Nanobody replacements against a Clostridium perfringens PemK/MazF family toxin

The target is a type II toxin-antitoxin system PemK/MazF family toxin from Clostridium perfringens.

Target sequence: MARKIDTRFKRGDVLLIDLGQEVKGSEQKGKRPCVVISNNRGNGFSPVLTVLSITSQQKAAIPTHVEIEKSLENGLTYDKSLVLAEQVRTISKERVIRKFGTLSEDDMQKVDKAIMKSLFN

Starting nanobody, numbered sequentially along the chain: EVQLVESGGGLVQPGGSLRLSCAASGFTFNVLLYSWVRQAPGKGLEWVSYIRVESGSTNYADSVKGRFTISRDNSKNTLYLQMNSLRAEDTASYYCARILAGPGITIVWGQGTLVTVSS

In silico complex, binder last:
């Protein structure tokens, strides 16, 4: 019973994460917002989180993309952003820079539906 | 080891009802969703309904809204699908699934139970 439960991160949290850099002409990334989709029990014990990328870039309207409006609760800065349910990442908690906020229950319901669309038809 | 065992499938006439059960065993930290997923003959997998582990909230595919109800009995570790007003197009193998997130996204499947809707 010596292990600490980490309470910093919960499902639905919007985090600024350092994803590193690509030097090639593909989607360049340093620091970008991501939403935590791993459940809170796992979030407490694991050194990693499972996240989806968030972008302010315009992308095709497909069922795996969820439009999110900024709010005080979620802390996003662009008026509209997309959660990309097909872009699942496992990241070390050490890559987390800060927490912006948390997605609403309504937005997380849309994210869950988009995850299911990404996994099935 | 985690196992999912479905039951309750069978032959039913259009307009009829069935209740599917999924007994879950084993333990895991990272369950996002329990889901019913179906596969009609010659077709791909289609999610039918899911329930979120942490909130208990439910969602349904448009093709089944108003006819199917997902529920879960946490004390029995059992997932249910109540299917009413069944139609020929509901004929499929129905699978219970756990959707796990961490690391990545992983699906744990049951063996499936066949539902045939025919006169």
């Amino acid at each position: 019973m010596a292990r600490k439960i980490d309470t910093r991160f919960k499902r639905g949290d919007v985090l600024l994460i350092d994803l590193g850099q690509e030097v090639k002409g593909s989607e360049q990334k340093g620091k970008r917002p991501c939403v935590v989709i791993s459940n809170n029990r796992g979030n407490g014990f694991s050194p990693v989180l499972t996240v989806l990328s968030i972008t302010s870039q315009q992308k095709a309207a497909i069922p795996t993309h969820v439009e999110i409006e900024k709010s005080l609760e979620n802390g996003l800065t662009y008026d509209k952003s997309l959660v990309l349910a097909e872009q699942v990442r496992t990241i070390s908690k050490e890559r987390v820079i800060r927490k912006f906020g948390t997605l609403s229950e309504d937005d997380m319901q849309k994210v869950d539906k988009a995850i299911m669309k990404s996994l099935f038809n | 080891e985690v196992q999912l065992v479905e039951s309750g499938g069978g032959l039913v006439q259009p307009g009829g009802s069935l209740r599917l059960s999924c007994a879950a065993s084993g333990f895991t930290f990272n369950v996002l969703l329990y889901s019913w997923v179906r596969q009609a003959p010659g077709k791909g997998l289609e999610w039918v309904s899911y329930i979120r582990v942490e909130s208990g909230s439910t969602n349904y595919a448009d093709s089944v809204k108003g006819r199917f109800t997902i529920s879960r009995d946490n004390s029995k570790n059992t997932l249910y699908l109540q299917m009413n007003s069944l139609r020929a197009e509901d004929t499929a193998s129905y699978y219970c699934a756990r959707i796990l997130a961490g690391p990545g996204i992983t699906i744990v499947w049951g063996q499936g139970t066949l539902v045939t809707v025919s006169s």

All structures and effects described here come from computation, and none from experiment.

1. Our model suggests that changing glycine 104 to isoleucine, in CDR3, hinders recognition of the target. In the parent, here the starting nanobody, the Gly104 backbone hydrogen-bonds to Thr90 on a target strand. The mutant cannot be placed reliably on the target. Glycine takes little room and allows unusual backbone angles, and a branched side chain may cost either advantage.

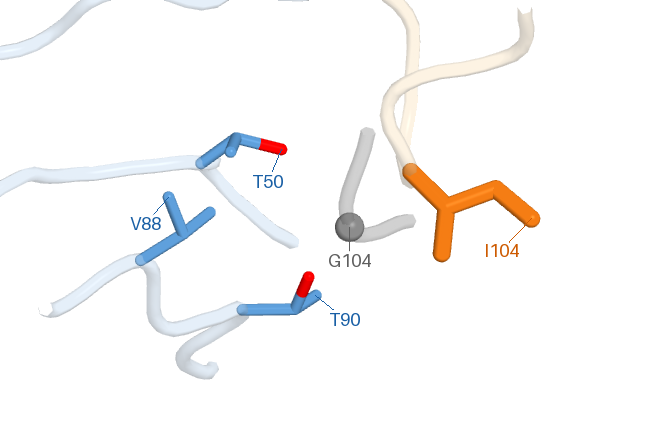
Glycine 104 to isoleucine near target Thr50, Val88 and Thr90, with the old side chain in gray, the new one in orange and target residues in blue. Each close-up shows one of several predicted models, with close polar atoms joined by dashes; only those that persist from model to model count as bonds in the text.

2. Changing tyrosine 50 to aspartate and arginine 52 to tyrosine, both in CDR2, yields a binder predicted to grip less firmly than the parent. Tyr50 lies against the target's helical Asp112, Lys113 and Met116 and hydrogen-bonds to the Lys113 backbone. Arg52, though close to the like-charged target Arg11, forms salt bridges with target Glu105 and Asp112. The mutant has no dependable binding mode. Removing a positive charge and adding a negative one beside these acids is a plausible cause, but the two effects cannot be separated.

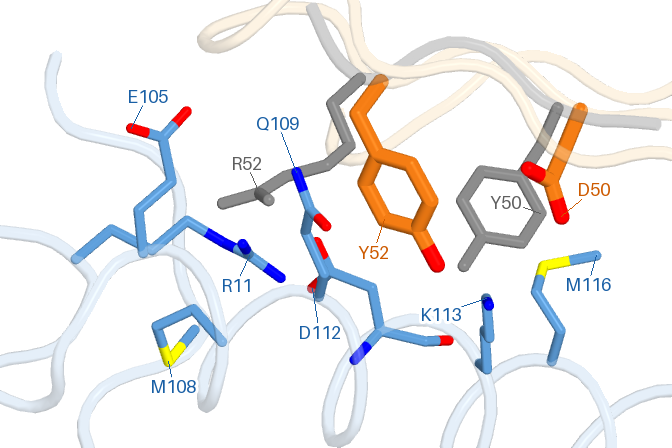
Tyrosine 50 to aspartate and arginine 52 to tyrosine, with target Arg11, Glu105, Asp112, Lys113 and Met116.

3. In silico, changing glutamate 54 to tyrosine in CDR2 should lower affinity for the target. Glu54 rests on target Asn39 and Asn40 and hydrogen-bonds to both the backbone and side chain of Asn40. The mutant's position is uncertain, but a bulky ring is probably a poor substitute for a carboxylate in this polar spot.

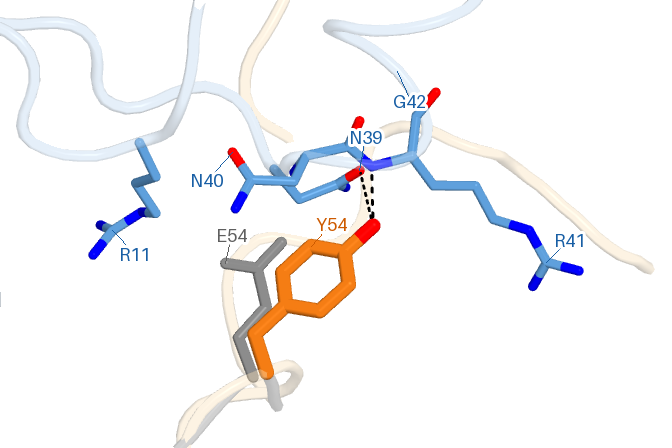
Glutamate 54 to tyrosine, with target Arg11, Asn39, Asn40 and Arg41.

4. The model suggests that glutamate 54 to glutamine, together with glycine 104 to aspartate, impairs recognition. Glutamine keeps the shape of the residue that meets target Asn40 but drops its charge, while aspartate adds a charged side chain beside target Thr90. No trustworthy complex emerges, and either replacement could be responsible.

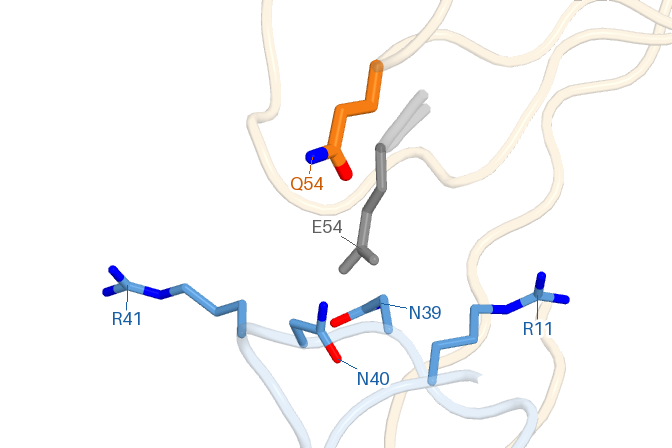
Glutamate 54 to glutamine, with target Arg11, Asn39, Asn40 and Arg41.

5. Changing asparagine 30 to leucine and leucine 32 to phenylalanine, in CDR1, gives a binder predicted to grip about as firmly as the parent. Asn30 grazes target Asn39 and Gly42, and Leu30 grazes only Asn39. Phe32 keeps the contact with target Arg11 and also reaches Ile115. The backbones of binder Ala101 and Gly102 gain hydrogen bonds to target Thr50 and Thr90, respectively, while binder Leu45 loses its bond to target Asn121. The gains and losses may cancel, and the parent is kept.

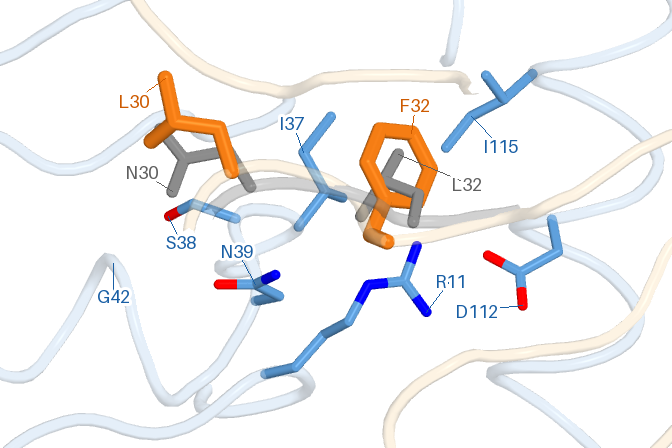
Asparagine 30 to leucine and leucine 32 to phenylalanine, with target Arg11, Asn39, Gly42 and Ile115.

6. In silico, alanine 101 to tryptophan in CDR3 should reduce affinity. The alanine methyl group sits against Ser38 in a target loop. The mutant finds no convincing orientation, perhaps because an indole ring cannot fit in that space.

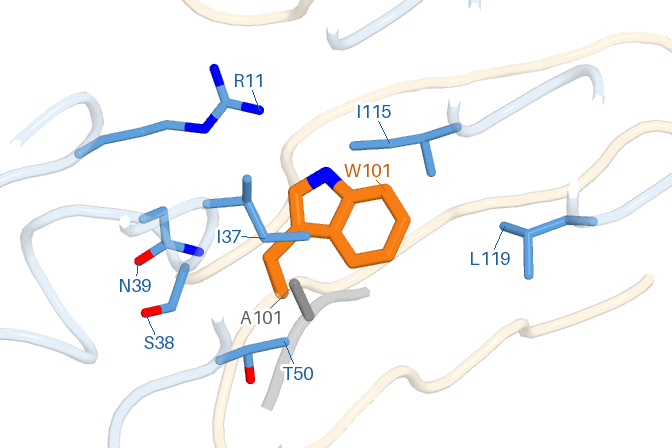
Alanine 101 to tryptophan, with target Ile37, Ser38, Thr50 and Leu119.

7. Our model suggests that leucine 33 to threonine in CDR1, combined with glycine 104 to histidine, hinders recognition. Leu33 makes a hydrophobic contact with target Met116, which the shorter, more polar threonine may not sustain. Histidine again puts bulk beside target Thr90. The mutant's contacts cannot be established, and neither replacement can be singled out.

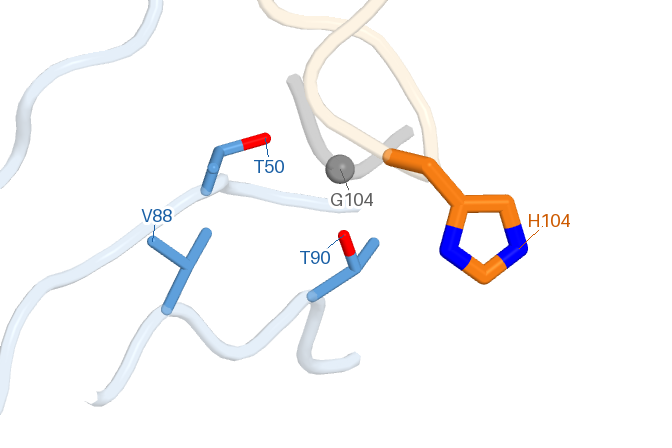
Glycine 104 to histidine, with target Thr50, Val88 and Thr90.

8. Changing glycine 104 to proline yields a binder expected to hold the target less firmly than the parent. Proline restricts the backbone and has no amide hydrogen, so it could disturb the hydrogen bond to target Thr90. With no reliable complex for the mutant, this remains an inference.

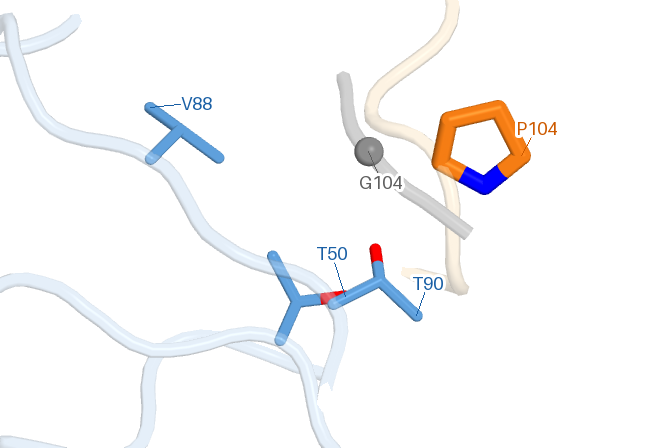
Glycine 104 to proline, with target Thr50, Val88 and Thr90.

9. In silico, glutamate 54 to arginine should lower affinity. The replacement puts a long, positive side chain in place of the hydrogen-bond acceptor that engages target Asn40, and the binding mode becomes uncertain. Taken with the tyrosine mutant, this suggests that the site prefers a compact acceptor.

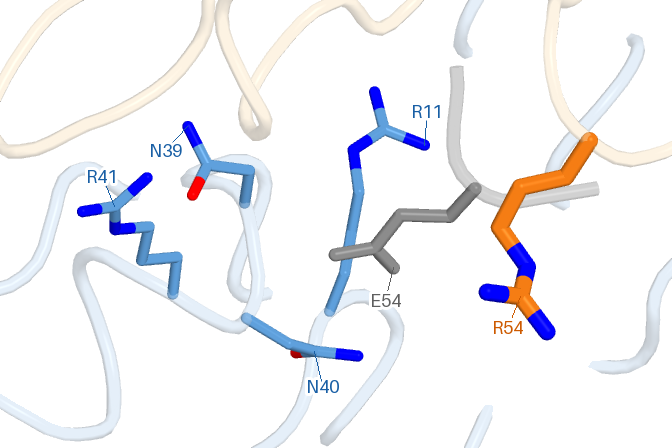
Glutamate 54 to arginine, with target Arg11, Asn39, Asn40 and Arg41.

10. The model suggests that proline 103 to arginine in CDR3 enhances recognition. Pro103 rests on target Thr90, whereas Arg103 lies against target Val48, and the backbone hydrogen bond from binder Leu45 to target Asn121 is lost. No salt bridge appears, so the benefit may come from the long side chain's reach or from a less constrained loop. This mutant becomes the parent.

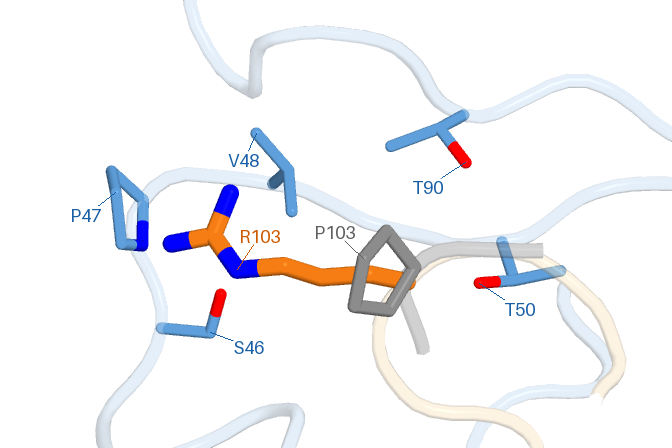
Proline 103 to arginine, with target Pro47, Val48, Thr50 and Thr90.

11. Changing phenylalanine 29 to serine in CDR1 and serine 57 to tyrosine in CDR2 yields a binder predicted to grip more firmly than the parent. Ser29 keeps the backbone hydrogen bond to target Asn39 and the contact with Arg41, but gives up the ring's contacts with Gly42 and Phe45. Ser57 only brushes target Glu105, while the larger Tyr57 settles against Gln109 on the same helix. That added packing could explain the gain, though neither replacement is tested alone. Both are carried forward.

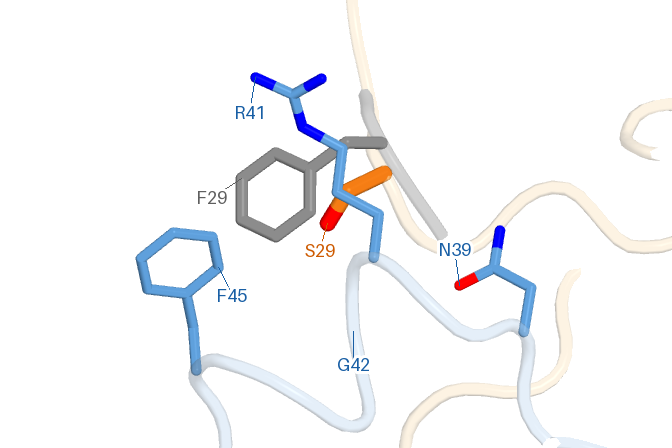
Phenylalanine 29 to serine, with target Asn39, Arg41, Gly42 and Phe45.

12. In silico, tyrosine 50 to arginine with tyrosine 57 to methionine should lower affinity sharply. The pair removes two rings from the target helix, Tyr50 from Asp112 and Met116 and Tyr57 from Gln109, along with the Tyr50 hydroxyl that bonds to the Lys113 backbone. The mutant has no credible placement, and flexible side chains may cover this surface poorly.

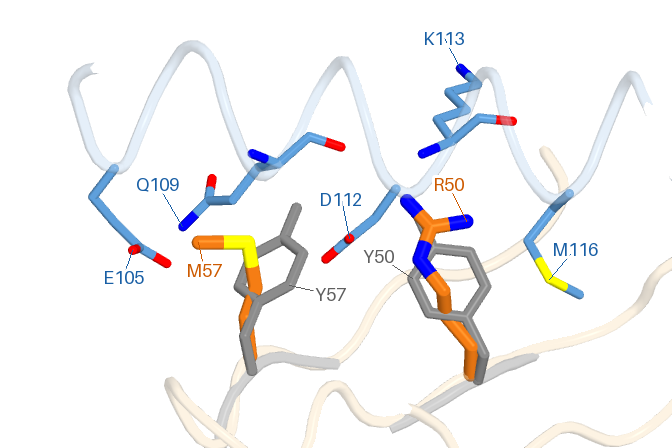
Tyrosine 50 to arginine and tyrosine 57 to methionine, laid onto the parent's pose, with target Gln109, Asp112, Lys113 and Met116.

13. Our model suggests that arginine 103 to glutamine with glycine 104 to valine greatly hinders recognition. In the parent, Arg103 touches target Val48, and the Gly104 backbone hydrogen-bonds to target Thr50 and Thr90. The mutant's interface is unresolved. Valine is a likely culprit given the earlier results at 104, but glutamine may contribute.

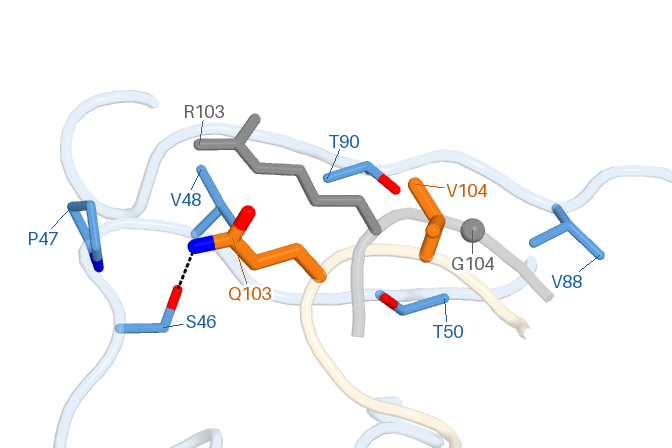
Arginine 103 to glutamine and glycine 104 to valine, with target Val48, Thr50, Val88 and Thr90.

14. Changing tyrosine 50 to arginine alone gives a binder predicted to grip far less firmly than the parent. Again no reliable complex forms, so this replacement is enough to account for mutant 12, and the effect of Met57 stays unknown. Neither charged residue tried at 50 appears in a favorable mutant, which suggests that the ring on target Met116 and the hydrogen bond to the Lys113 backbone matter more than charge.

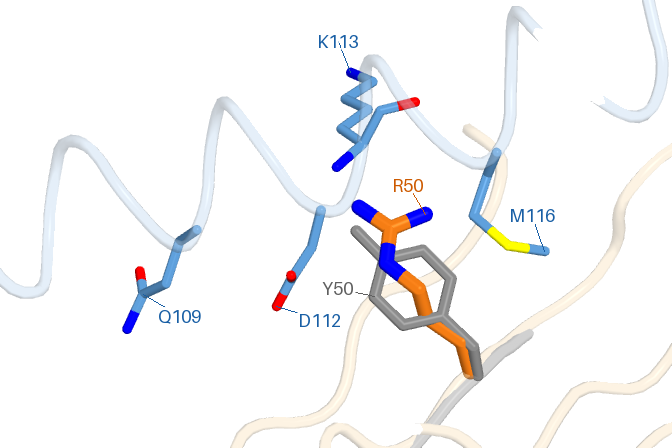
Tyrosine 50 to arginine, laid onto the parent's pose, with target Gln109, Asp112, Lys113 and Met116.

15. In silico, asparagine 30 to arginine should raise affinity substantially. Asn30 skims target Asn39 and Gly42, and Arg30 skims only Asn39, so its own contacts do not explain the gain. Nearby, binder Leu32 moves from target Arg11 onto Ile37 and Ser38, and binder Leu33 adds a contact with target Asp112. In CDR3, Arg103 leaves target Val48 and Gly104 loses its bond to target Thr50. The benefit may be an indirect reseating of CDR1. This mutant becomes the parent.

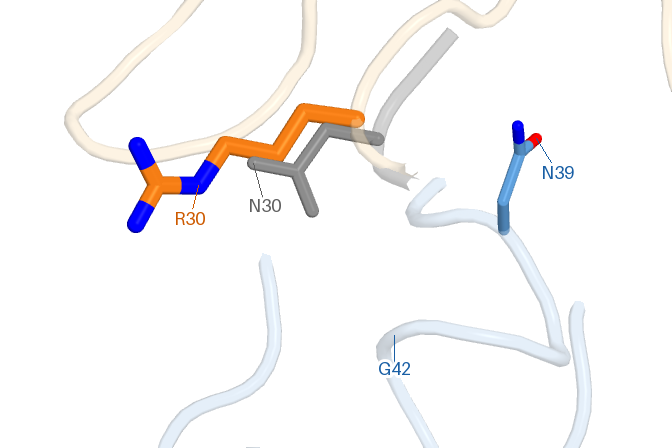
Asparagine 30 to arginine, with target Asn39 and Gly42.

16. The model suggests that glycine 104 to tyrosine severely hinders recognition. Tyr104 loses the backbone hydrogen bond to target Thr90 and makes only glancing contact with it. Binder Arg30, Ala101 and Arg103 gain hydrogen bonds to target Ser46, Thr50 and Thr90, respectively. However, binder Ser29 loses its hold on target Asn39 and Arg41, and Glu54 loses its bond to the Arg41 backbone. A side chain at 104 thus seems to disturb the fit well beyond CDR3, and the parent is kept.

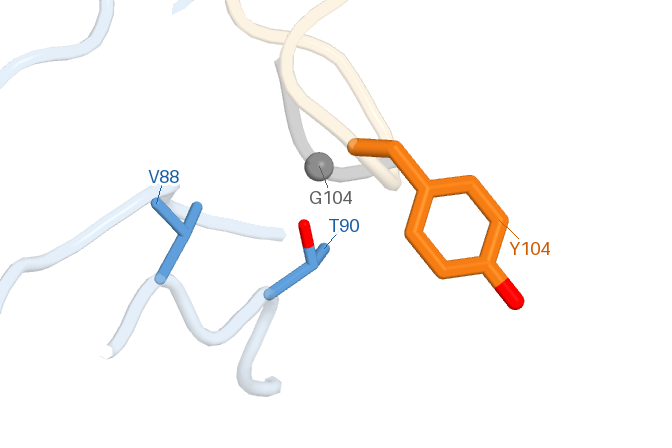
Glycine 104 to tyrosine, with target Val88 and Thr90.

The best design is mutant 15, which carries phenylalanine 29 to serine, asparagine 30 to arginine, serine 57 to tyrosine and proline 103 to arginine. It is predicted to bind far better than the starting nanobody, with a confidently modelled interface.

Final sequence: EVQLVESGGGLVQPGGSLRLSCAASGFTSRVLLYSWVRQAPGKGLEWVSYIRVESGYTNYADSVKGRFTISRDNSKNTLYLQMNSLRAEDTASYYCARILAGRGITIVWGQGTLVTVSS

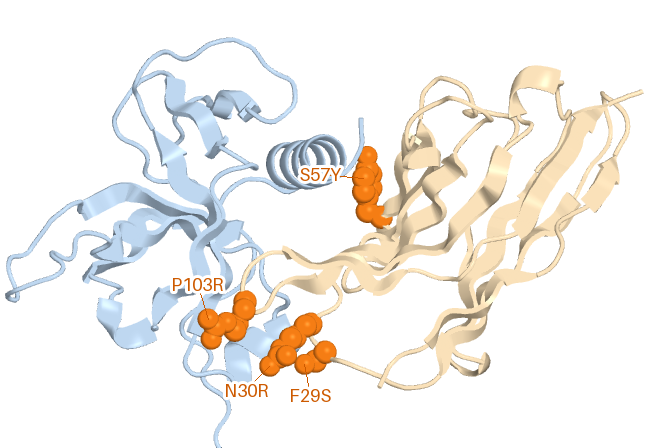
The whole final complex, with the target in pale blue, the binder in pale orange and the side chains that differ from the start as orange spheres.

The predictions favor a binder that covers the target's C-terminal Met116, Leu119 and Phe120 with hydrophobic side chains. Framework Val37, Leu45, Trp47 and Trp109 and CDR3 Ile99, Ile105 and Ile107 do this, though none is varied here. Along the target helix from Glu105 to Met116, the favored arrangement has tyrosine at binder position 50, arginine at 52 for the salt bridges, leucine at 33 and, more tentatively, tyrosine at 57. The target's Asn39 to Arg41 segment suits hydrogen bonds from the CDR1 backbone and from a glutamate at 54.

Near target Ser38, Thr50 and Thr90, the predictions favor small CDR3 residues, with alanine at 101 and backbone hydrogen bonds from Gly102 and Gly104. Arginine is favored at binder positions 30 and 103, although direct contacts explain little of either gain. The changes to avoid are a charged residue at 50, tyrosine or arginine at 54, tryptophan at 101 and, most consistently, replacing glycine 104.